Antibody Fv edits against a bacterial DUF6898 domain-containing protein

The target is a bacterial DUF6898 domain-containing protein: MPESSGRTVYFEHTVIGAYLRCAAICAETGTEVVVMGPAHTALSDLERLARRKLERRLMQDTGEGS

The starting Fv, with its heavy chain (HC) and light chain (LC) each numbered sequentially, is: VH: QVQLQESGPGLVKPSETLSLTCTVSGGSSSVGSRGWGWIRQPPGKGLEWIGSIYGGGSTKYNPSLKSRVTISVDTSKNQFSLKMNSMTAADTAVYYCARIVVPPSKGEVPKVTRYFGYWGQGTLVTVSS VL: QSALTQPPSVSGAPGQRVAISCTGSSANIGLSGGVHWYQQLPRTAPKLLIYGNSERPSGVPDRFSGSQSGTSASLVITGLQPEDEADYFCQSRDIIERVFVFGTGTKVTVL

Predicted structure:
């Protein structure tokens, strides 16, 4: 069964002052990354950035570099 | 079901390093595929989160302890560990390992919840001469 | 701040209702992913009682309920039973510092 790209990712958006905080969280491991943008940034743009950042972090956590 | 068991010395001398290990067994229980935490409780007092490790790599520590704490995984033994330097009497506590659970988000607001769903039975660590 | 505030103790007679408050901040309760509650019987590990403010895991009696409003959360026990005598801890996660935070704990005494 293929996998790796089947990770379940949740997004959490929070407005903090003039900024929009977008967290991407791996449901299996609980790994979290955060990106920020101006409060009116499109959610999908921040989600795309956060997903890419999370994917890089998860590869490091699985020991792909070791 | 998943089971967690703490192991390590029950007595540590002041200024020395505590080293505890949590062995994970049962279920689909690879330490590298989950998130884990260490929590402690001084006798008669409350719970204090020490730190967490996610997917075998990323860590987050309680800021008040961060300078003396290291959490790591050993996937070959399916274990994760706590090291805490410079122990003092104030560090006497029951130490628990636990698994972090992230259930599906519920309701209209996209908030992500995280709790400690599975706990070891705890191990008392006493810091004394 | 490193701890959520709970009353040190509450008490009630069998069959009565008790409520335990858990007070924090916008970062750790108001904007967080929810408040969780643990029951700790003497000399045992904590056990999850409520998660996500109000969800009961399988096996938890419906006389336990939870809620959250503003920067506070509450655990309510109705129909108090002698076996409910335990310590109760709330827990959340600060979304700014990204740290887990436990409450100070509440001892429930059944009279």
């Amino acid at each position: 069964m293929p996998e790796s790209s089947g990770r379940t990712v949740y997004f959490e958006h929070t407005v903090i002052g003039a900024y929009l905080r977008c967290a991407a969280i791996c449901a299996e491991t609980g790994t979290e990354v955060v990106v920020m943008g101006p409060a009116h940034t499109a959610l999908s743009d921040l989600e795309r950035l956060a997903r890419r950042k999370l994917e890089r972090r998860l590869m490091q956590d699985t020991g792909e570099g070791s | 079901q998943v089971q967690l068991q703490e192991s390590g010395p029950g007595l540590v001398k002041p200024s020395e390093t505590l080293s505890l290990t949590c062995t994970v067994s049962g279920g689909s229980s690879s330490v590298g595929s989950r998130g884990w935490g260490w929590i402690r409780q001084p006798p008669g007092k409350g719970l204090e989160w020490i730190g967490s490790i996610y997917g075998g790599g990323s860590t987050k520590y309680n800021p008040s302890l961060k300078s003396r704490v290291t959490i790591s995984v050993d996937t070959s033994k399916n274990q994760f560990s706590l090291k805490m330097n410079s122990m003092t009497a104030a560090d006497t506590a029951v130490y628990y390992c636990a698994r972090i659970v992230v259930p599906p988000s519920k309701g209209e607001v996209p908030k992500v919840t995280r709790y400690f769903g599975y706990w070891g039975q705890g191990t008392l660590v006493t810091v004394s001469s | 701040q490193s701890a959520l505030t709970q009353p040190p103790s509450v008490s009630g007679a069998p069959g009565q209702r008790v409520a335990i408050s858990c007070t924090g901040s916008s970062a750790n309760i108001g904007l967080s992913g929810g408040v969780h509650w643990y029951q700790q019987l003497p000399r045992t590990a904590p056990k999850l009682l409520i998660y996500g403010n109000s969800e009961r895991p399988s096996g938890v009696p419906d006389r336990f309920s939870g809620s959250q409003s503003g920067t506070s959360a509450s655990l309510v026990i109705t129909g108090l039973q002698p076996e409910d005598e335990a310590d109760y801890f709330c827990q959340s996660r600060d979304i700014i510092e990204r740290v887990f935070v436990f409450g100070t704990g509440t001892k429930v005494t059944v009279l």

The structures and effects described here come from a structural model and are plausible predictions that no experiment has verified.

The first mutant, HC Val102Thr + Pro104Phe, makes the modelled interface deteriorate sharply, and no reliable binding arrangement emerges. In the starting design, Val102 of CDR-H3 rests against target Tyr10 and Ala27, while Pro104 only grazes Tyr10. Threonine puts a hydroxyl into a largely nonpolar contact and phenylalanine removes a constraint on the loop, so either could be responsible.

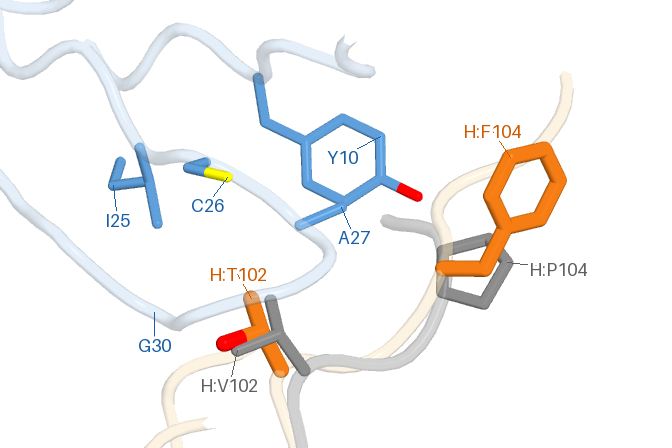
HC Val102Thr + Pro104Phe is overlaid on the earlier pose near target Tyr10, Ile25 and Ala27, with old side chains gray, new ones orange and target residues blue. Each close-up shows one of several predicted models, with close polar atoms joined by dashes; the text follows the consensus of the predictions, so the two can differ.

With HC Val102Gln + Pro110Tyr, the modelled interface also deteriorates greatly, and the Fv cannot be placed with confidence. Glutamine is longer and more polar than valine and may fit poorly against target Tyr10 and Ala27. Pro110 has only marginal contact with target Phe11, Glu12 and His13, and its share in the result is unknown.

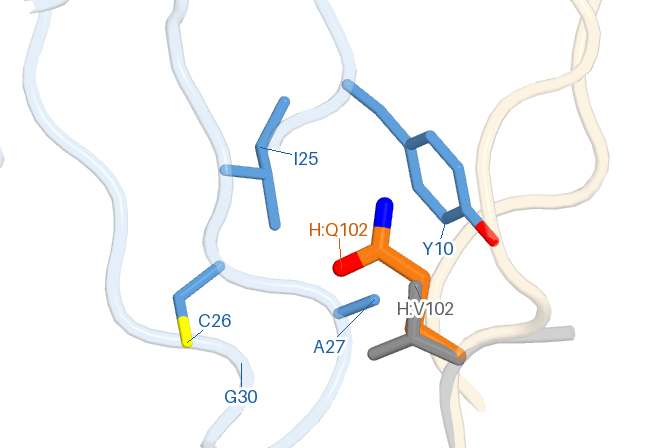
HC Val102Gln is overlaid on the earlier pose beside target Tyr10, Ile25 and Ala27.

HC Pro104Lys + Val112Phe causes a large deterioration, leaving the pose uncertain. Val112 lies against target Tyr10, Glu12 and Ile25, and forms a backbone hydrogen bond with Glu12. An aromatic ring may be too bulky to sit so close to this strand, although the loss of Pro104 could also change the shape of CDR-H3.

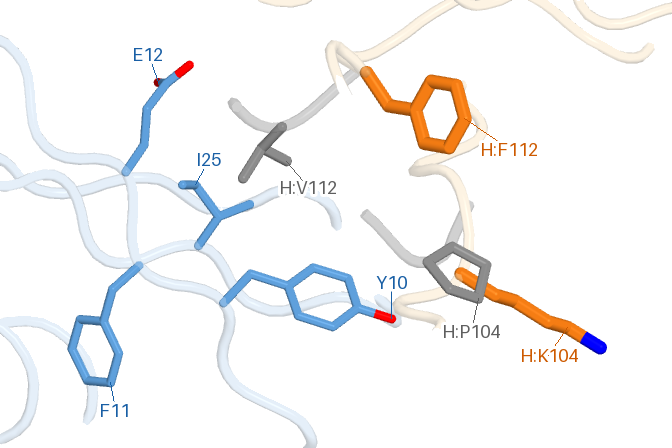
HC Pro104Lys + Val112Phe is overlaid on the earlier pose near target Tyr10, Glu12 and Ile25.

For HC Gly55Pro + Gly57Tyr, the modelled interface deteriorates severely and has no dependable geometry. Both CDR-H2 glycines lightly contact target Asp61, and Gly55 also approaches Thr29. Such slight contacts explain little, but the new rings may crowd the loop or restrict its backbone.

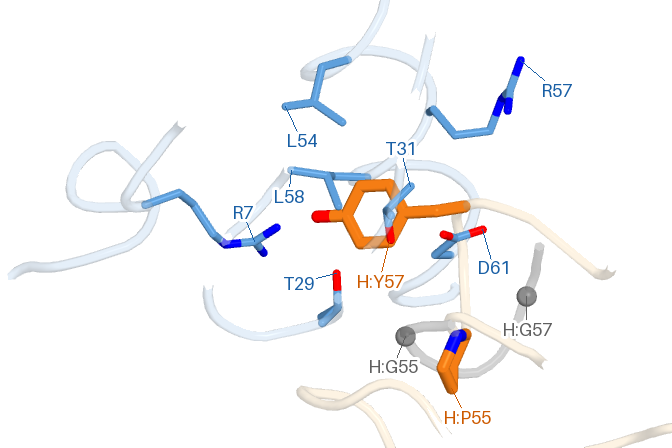
HC Gly55Pro + Gly57Tyr is overlaid on the earlier pose near target Thr29, Thr31 and Asp61.

HC Arg34Asn + LC Ile96Leu likewise brings a steep deterioration, with no trustworthy pose. HC Arg34 skims target Glu28 and Thr29, and LC Ile96 skims target Ile16. Removing a positive charge near a glutamate may matter, but these contacts do not account for so large an effect.

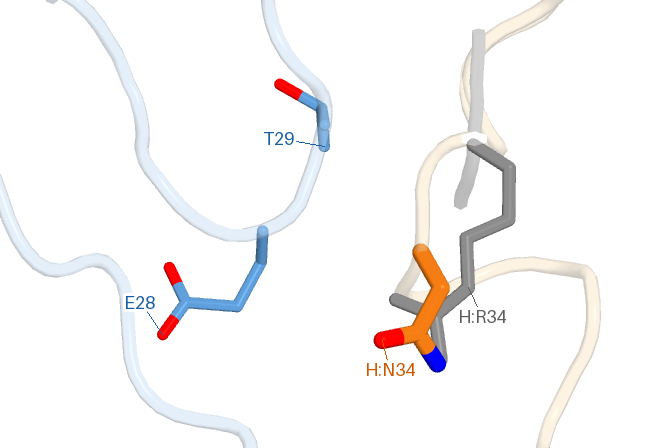
HC Arg34Asn is shown beside target Glu28 and Thr29.

Under HC Gly35Lys + Val112Asp, the modelled interface deteriorates heavily, and the placement of the Fv becomes unreliable. Gly35 of CDR-H1 makes a backbone-to-backbone hydrogen bond with target Thr29, which a long side chain might disturb. Aspartate at 112 would bring a negative charge next to target Glu12 and remove a nonpolar partner for Ile25.

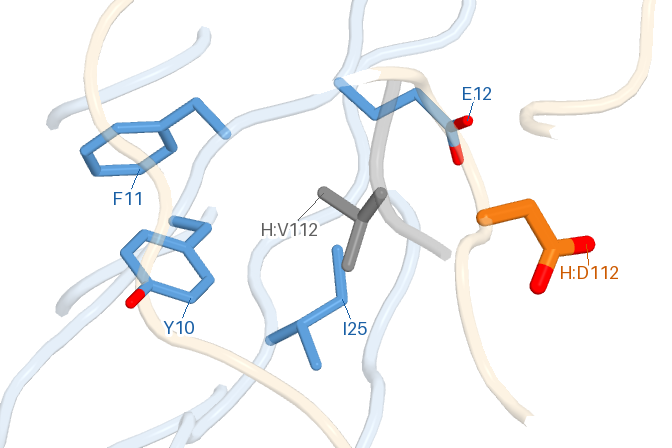
HC Val112Asp is overlaid on the earlier pose beside target Tyr10, Glu12 and Ile25.

HC Val112Arg + LC Arg98His produces another large deterioration without a credible pose. Arginine might complement target Glu12 in charge, but it is probably a poor substitute for the compact valine against Tyr10 and Ile25. In CDR-L3, the shorter, mostly neutral histidine may fail to reproduce the contact of Arg98 with target Val34.

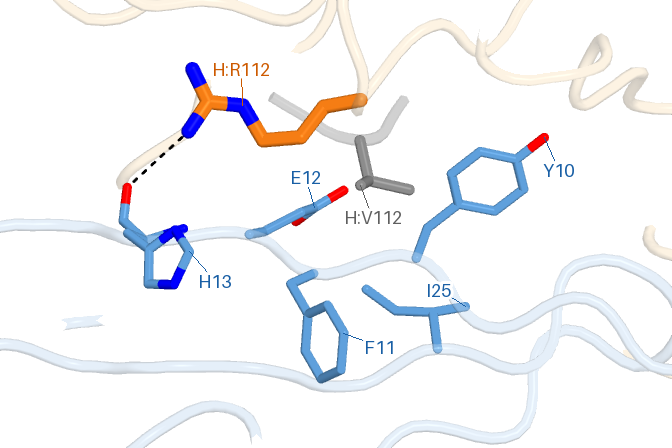
HC Val112Arg is shown with target Tyr10, Glu12, His13 and Ile25.

With HC Tyr54Ser + LC Arg98Lys, the modelled interface deteriorates drastically and the pose is again unresolved. The ring of HC Tyr54 covers target Gly30 and Thr31, a surface that serine is probably too small to cover. Lysine keeps the charge of LC Arg98 but lacks its flat guanidinium group.

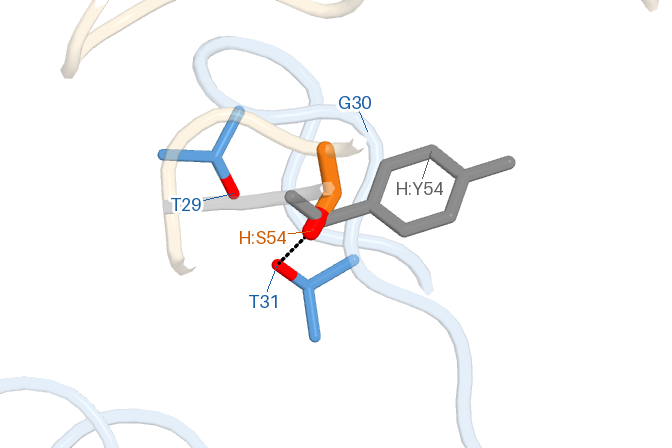
HC Tyr54Ser is shown beside target Thr29, Gly30 and Thr31.

HC Tyr54Gln + Val112Leu leads to a strong deterioration, with no convincing arrangement of the complex. Glutamine gives up the aromatic face that meets target Gly30 and Thr31. Leucine is still nonpolar, but it is larger than valine and lacks the beta branching that favors an extended backbone. Neither effect is isolated, and the starting design remains the best design so far.

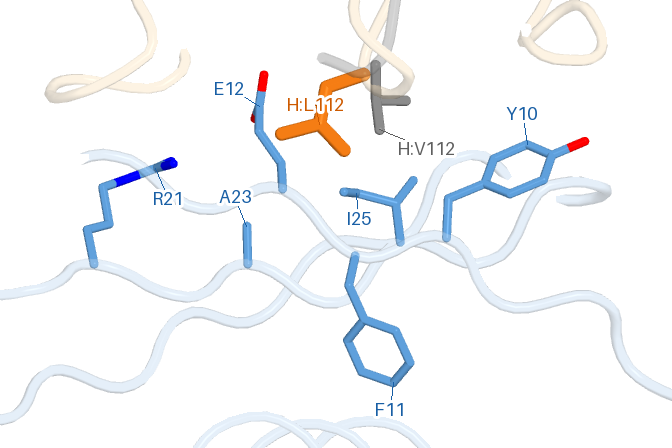
HC Val112Leu is overlaid on the earlier pose near target Tyr10, Glu12 and Ile25.

With HC Ser33Arg + Pro110Arg, the modelled interface improves, and this mutant becomes the best design so far. The contacts at the edited sites do not explain the gain. Position 33 stays in glancing contact with target Glu28 and Thr29, as does position 110 with target Phe11, Glu12 and His13. Both arginines lie near glutamates, so longer-range electrostatic attraction is one possibility.

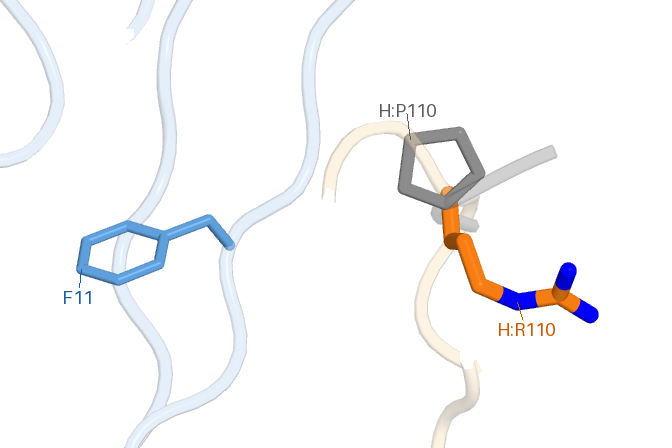
HC Pro110Arg is shown beside target Phe11.

HC Ser58His + LC Arg98Lys makes the modelled interface deteriorate, and both edits are discarded. HC His58 contacts and hydrogen-bonds to target Arg57 and Asp61, but lacks the backbone hydrogen bond that Ser58 makes with Asp61. In the best design so far, LC Arg98 lies against target Glu32 and Val34, forming a salt bridge with Glu32 and a hydrogen bond to its backbone. Lysine retains only the Val34 contact. That loss plausibly outweighs any relief from no longer placing a positive charge near target Arg21.

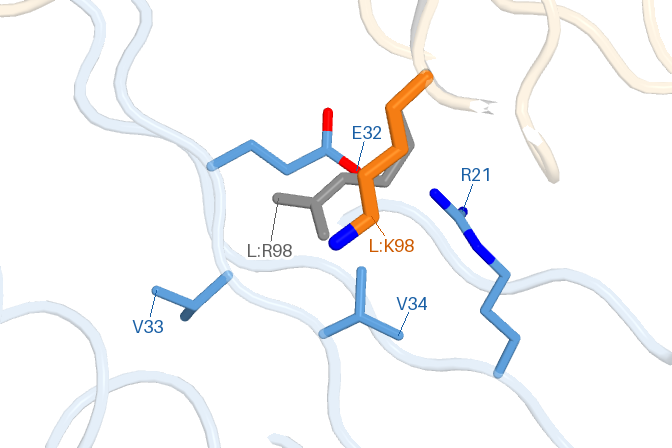
LC Arg98Lys is shown with target Arg21, Glu32 and Val34.

The modelled interface improves with HC Gly57Arg + Val109Arg, and both edits are carried forward. HC Arg57 rests against target Asp61, which the glycine only brushed, and HC Arg109 just reaches target His13 from a position that had no consistent contact. Elsewhere, HC Arg33 gains a salt bridge with target Glu28 and HC Arg114 settles against target Ile25, while HC Ser58 loses its backbone hydrogen bond to Asp61. Added positive charge again appears to suit an acidic surface, though neither edit can be credited alone.

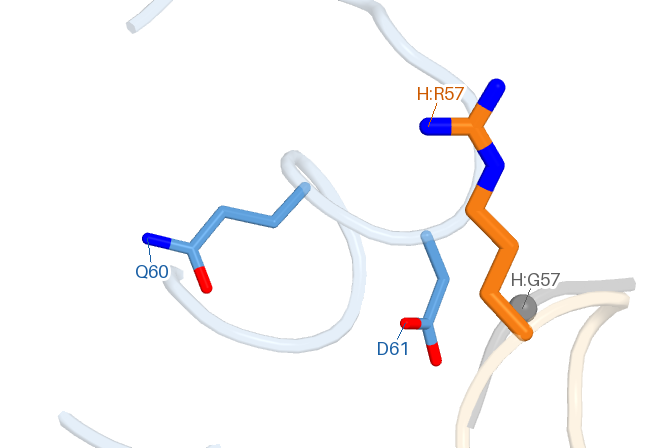
HC Gly57Arg is shown beside target Gln60 and Asp61.

HC Gly55Met + Ser105Asp makes the modelled interface deteriorate substantially, and is not retained. Methionine fills space against target Thr29, Leu58 and Asp61, where glycine made little contact. Asp105 keeps the serine's contact with target Tyr10 and adds a backbone hydrogen bond to it. However, the salt bridge from HC Arg33 to target Glu28 disappears. Bulk at 55 may displace neighboring loops, or the new negative charge may be unfavorable near the target's glutamates.

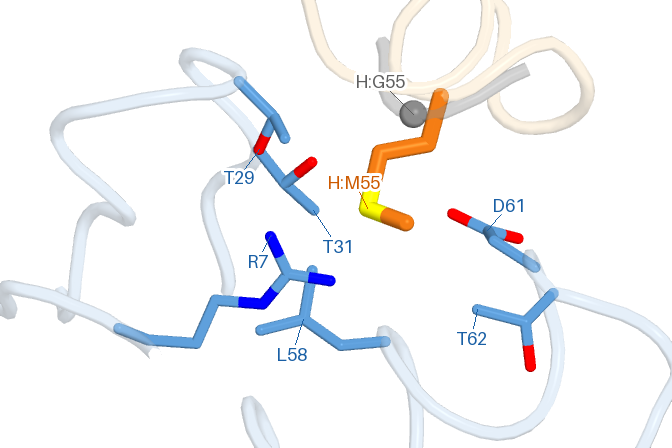
HC Gly55Met is shown with target Thr29, Thr31, Leu58 and Asp61.

A large deterioration follows HC Tyr54Gln + LC Ile95Phe, leaving the best design so far in place. HC Gln54 contacts target Thr29 through Thr31 and hydrogen-bonds to the backbone of Thr29 and Gly30, but the backbone bond between HC Gly35 and Thr29 is lost. LC Phe95 spreads over target Thr14, Ile16 and Arg21, without the isoleucine's backbone hydrogen bond to Arg21. HC Arg114 gains a hydrogen bond to the target Gly30 backbone and loses a salt bridge with target Glu12, while LC Arg93 is no longer close to Arg21. The new contacts seem not to make up for the lost anchors.

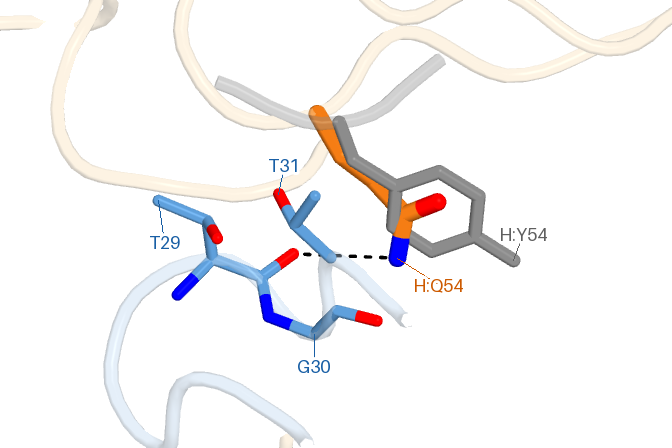
HC Tyr54Gln is shown beside target Thr29, Gly30 and Thr31.

HC Arg33Ser + Gly35Pro leaves the modelled interface essentially unchanged in quality, and is not adopted. Restoring serine removes the salt bridge with target Glu28. Proline has no amide hydrogen, and it replaces the backbone bond to target Thr29 with packing against Thr29 and Gly30. HC Val102 also loses target Ala27, and HC Arg114 loses target Glu12 and Ile25. The proline's packing or rigidity may compensate, and neither Arg33 nor Gly35 appears indispensable.

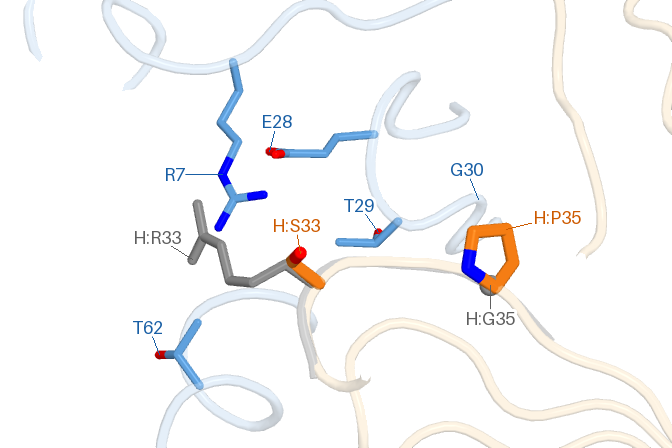
HC Arg33Ser + Gly35Pro is shown near target Glu28, Thr29 and Gly30.

With HC Lys111Arg + LC Arg93Tyr, the modelled interface improves, and both edits are kept. HC position 111 only grazes target Glu12 with either side chain. LC Arg93 forms a salt bridge with target Glu32 but also sits near the like-charged target Arg21. Tyrosine lies against Glu32 and hydrogen-bonds to it without that repulsion. The close approach of LC Arg98 to Arg21 also disappears, although HC Val112 loses contact with target Tyr10. Reduced charge crowding is a plausible explanation, but a contribution from Arg111 cannot be excluded.

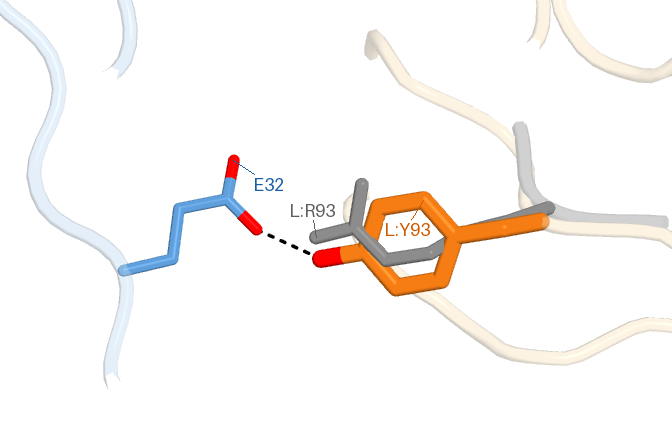
LC Arg93Tyr is shown beside target Glu32.

The best design overall carries HC Ser33Arg + Gly57Arg + Val109Arg + Pro110Arg + Lys111Arg and LC Arg93Tyr. Its modelled interface is confidently placed and greatly improved over the start.

Its sequence is: VH: QVQLQESGPGLVKPSETLSLTCTVSGGSSSVGRRGWGWIRQPPGKGLEWIGSIYGGRSTKYNPSLKSRVTISVDTSKNQFSLKMNSMTAADTAVYYCARIVVPPSKGERRRVTRYFGYWGQGTLVTVSS VL: QSALTQPPSVSGAPGQRVAISCTGSSANIGLSGGVHWYQQLPRTAPKLLIYGNSERPSGVPDRFSGSQSGTSASLVITGLQPEDEADYFCQSYDIIERVFVFGTGTKVTVL

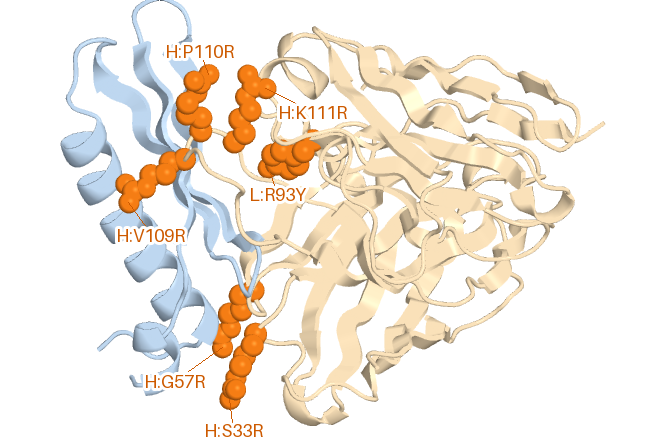
The whole final complex is shown with the target pale blue, the binder pale orange and the side chains that differ from the start as orange spheres.

The predictions favor a binder that holds the target's strands with compact nonpolar side chains and backbone hydrogen bonds. HC Val102 meets target Tyr10, Ile25 and Ala27, HC Val112 meets Glu12 and Ile25, and LC Leu31, Ile95 and Ile96 cover Thr14 and Ile16. Backbone bonds join HC Val112 to target Glu12, LC Ile95 to Arg21 and, less critically, HC Gly35 to Thr29. An aromatic ring at HC 54 suits target Gly30 and Thr31.

Around this core, the predictions favor arginine facing acidic residues: HC Arg57 at target Asp61, supported by a hydrogen bond from HC Ser58, HC Arg109 at Glu47, HC Arg114 at Glu12 and Glu32, and LC Arg98 at Glu32. Near target Arg21, a neutral hydrogen-bonding residue at LC 93 appears preferable to another positive charge. They disfavor replacing HC Tyr54, Val102, Val112 or LC Arg98, enlarging HC Gly55, and gaining local contacts at the expense of several established ones. Because all edits are made in pairs, these preferences for individual positions remain inferences.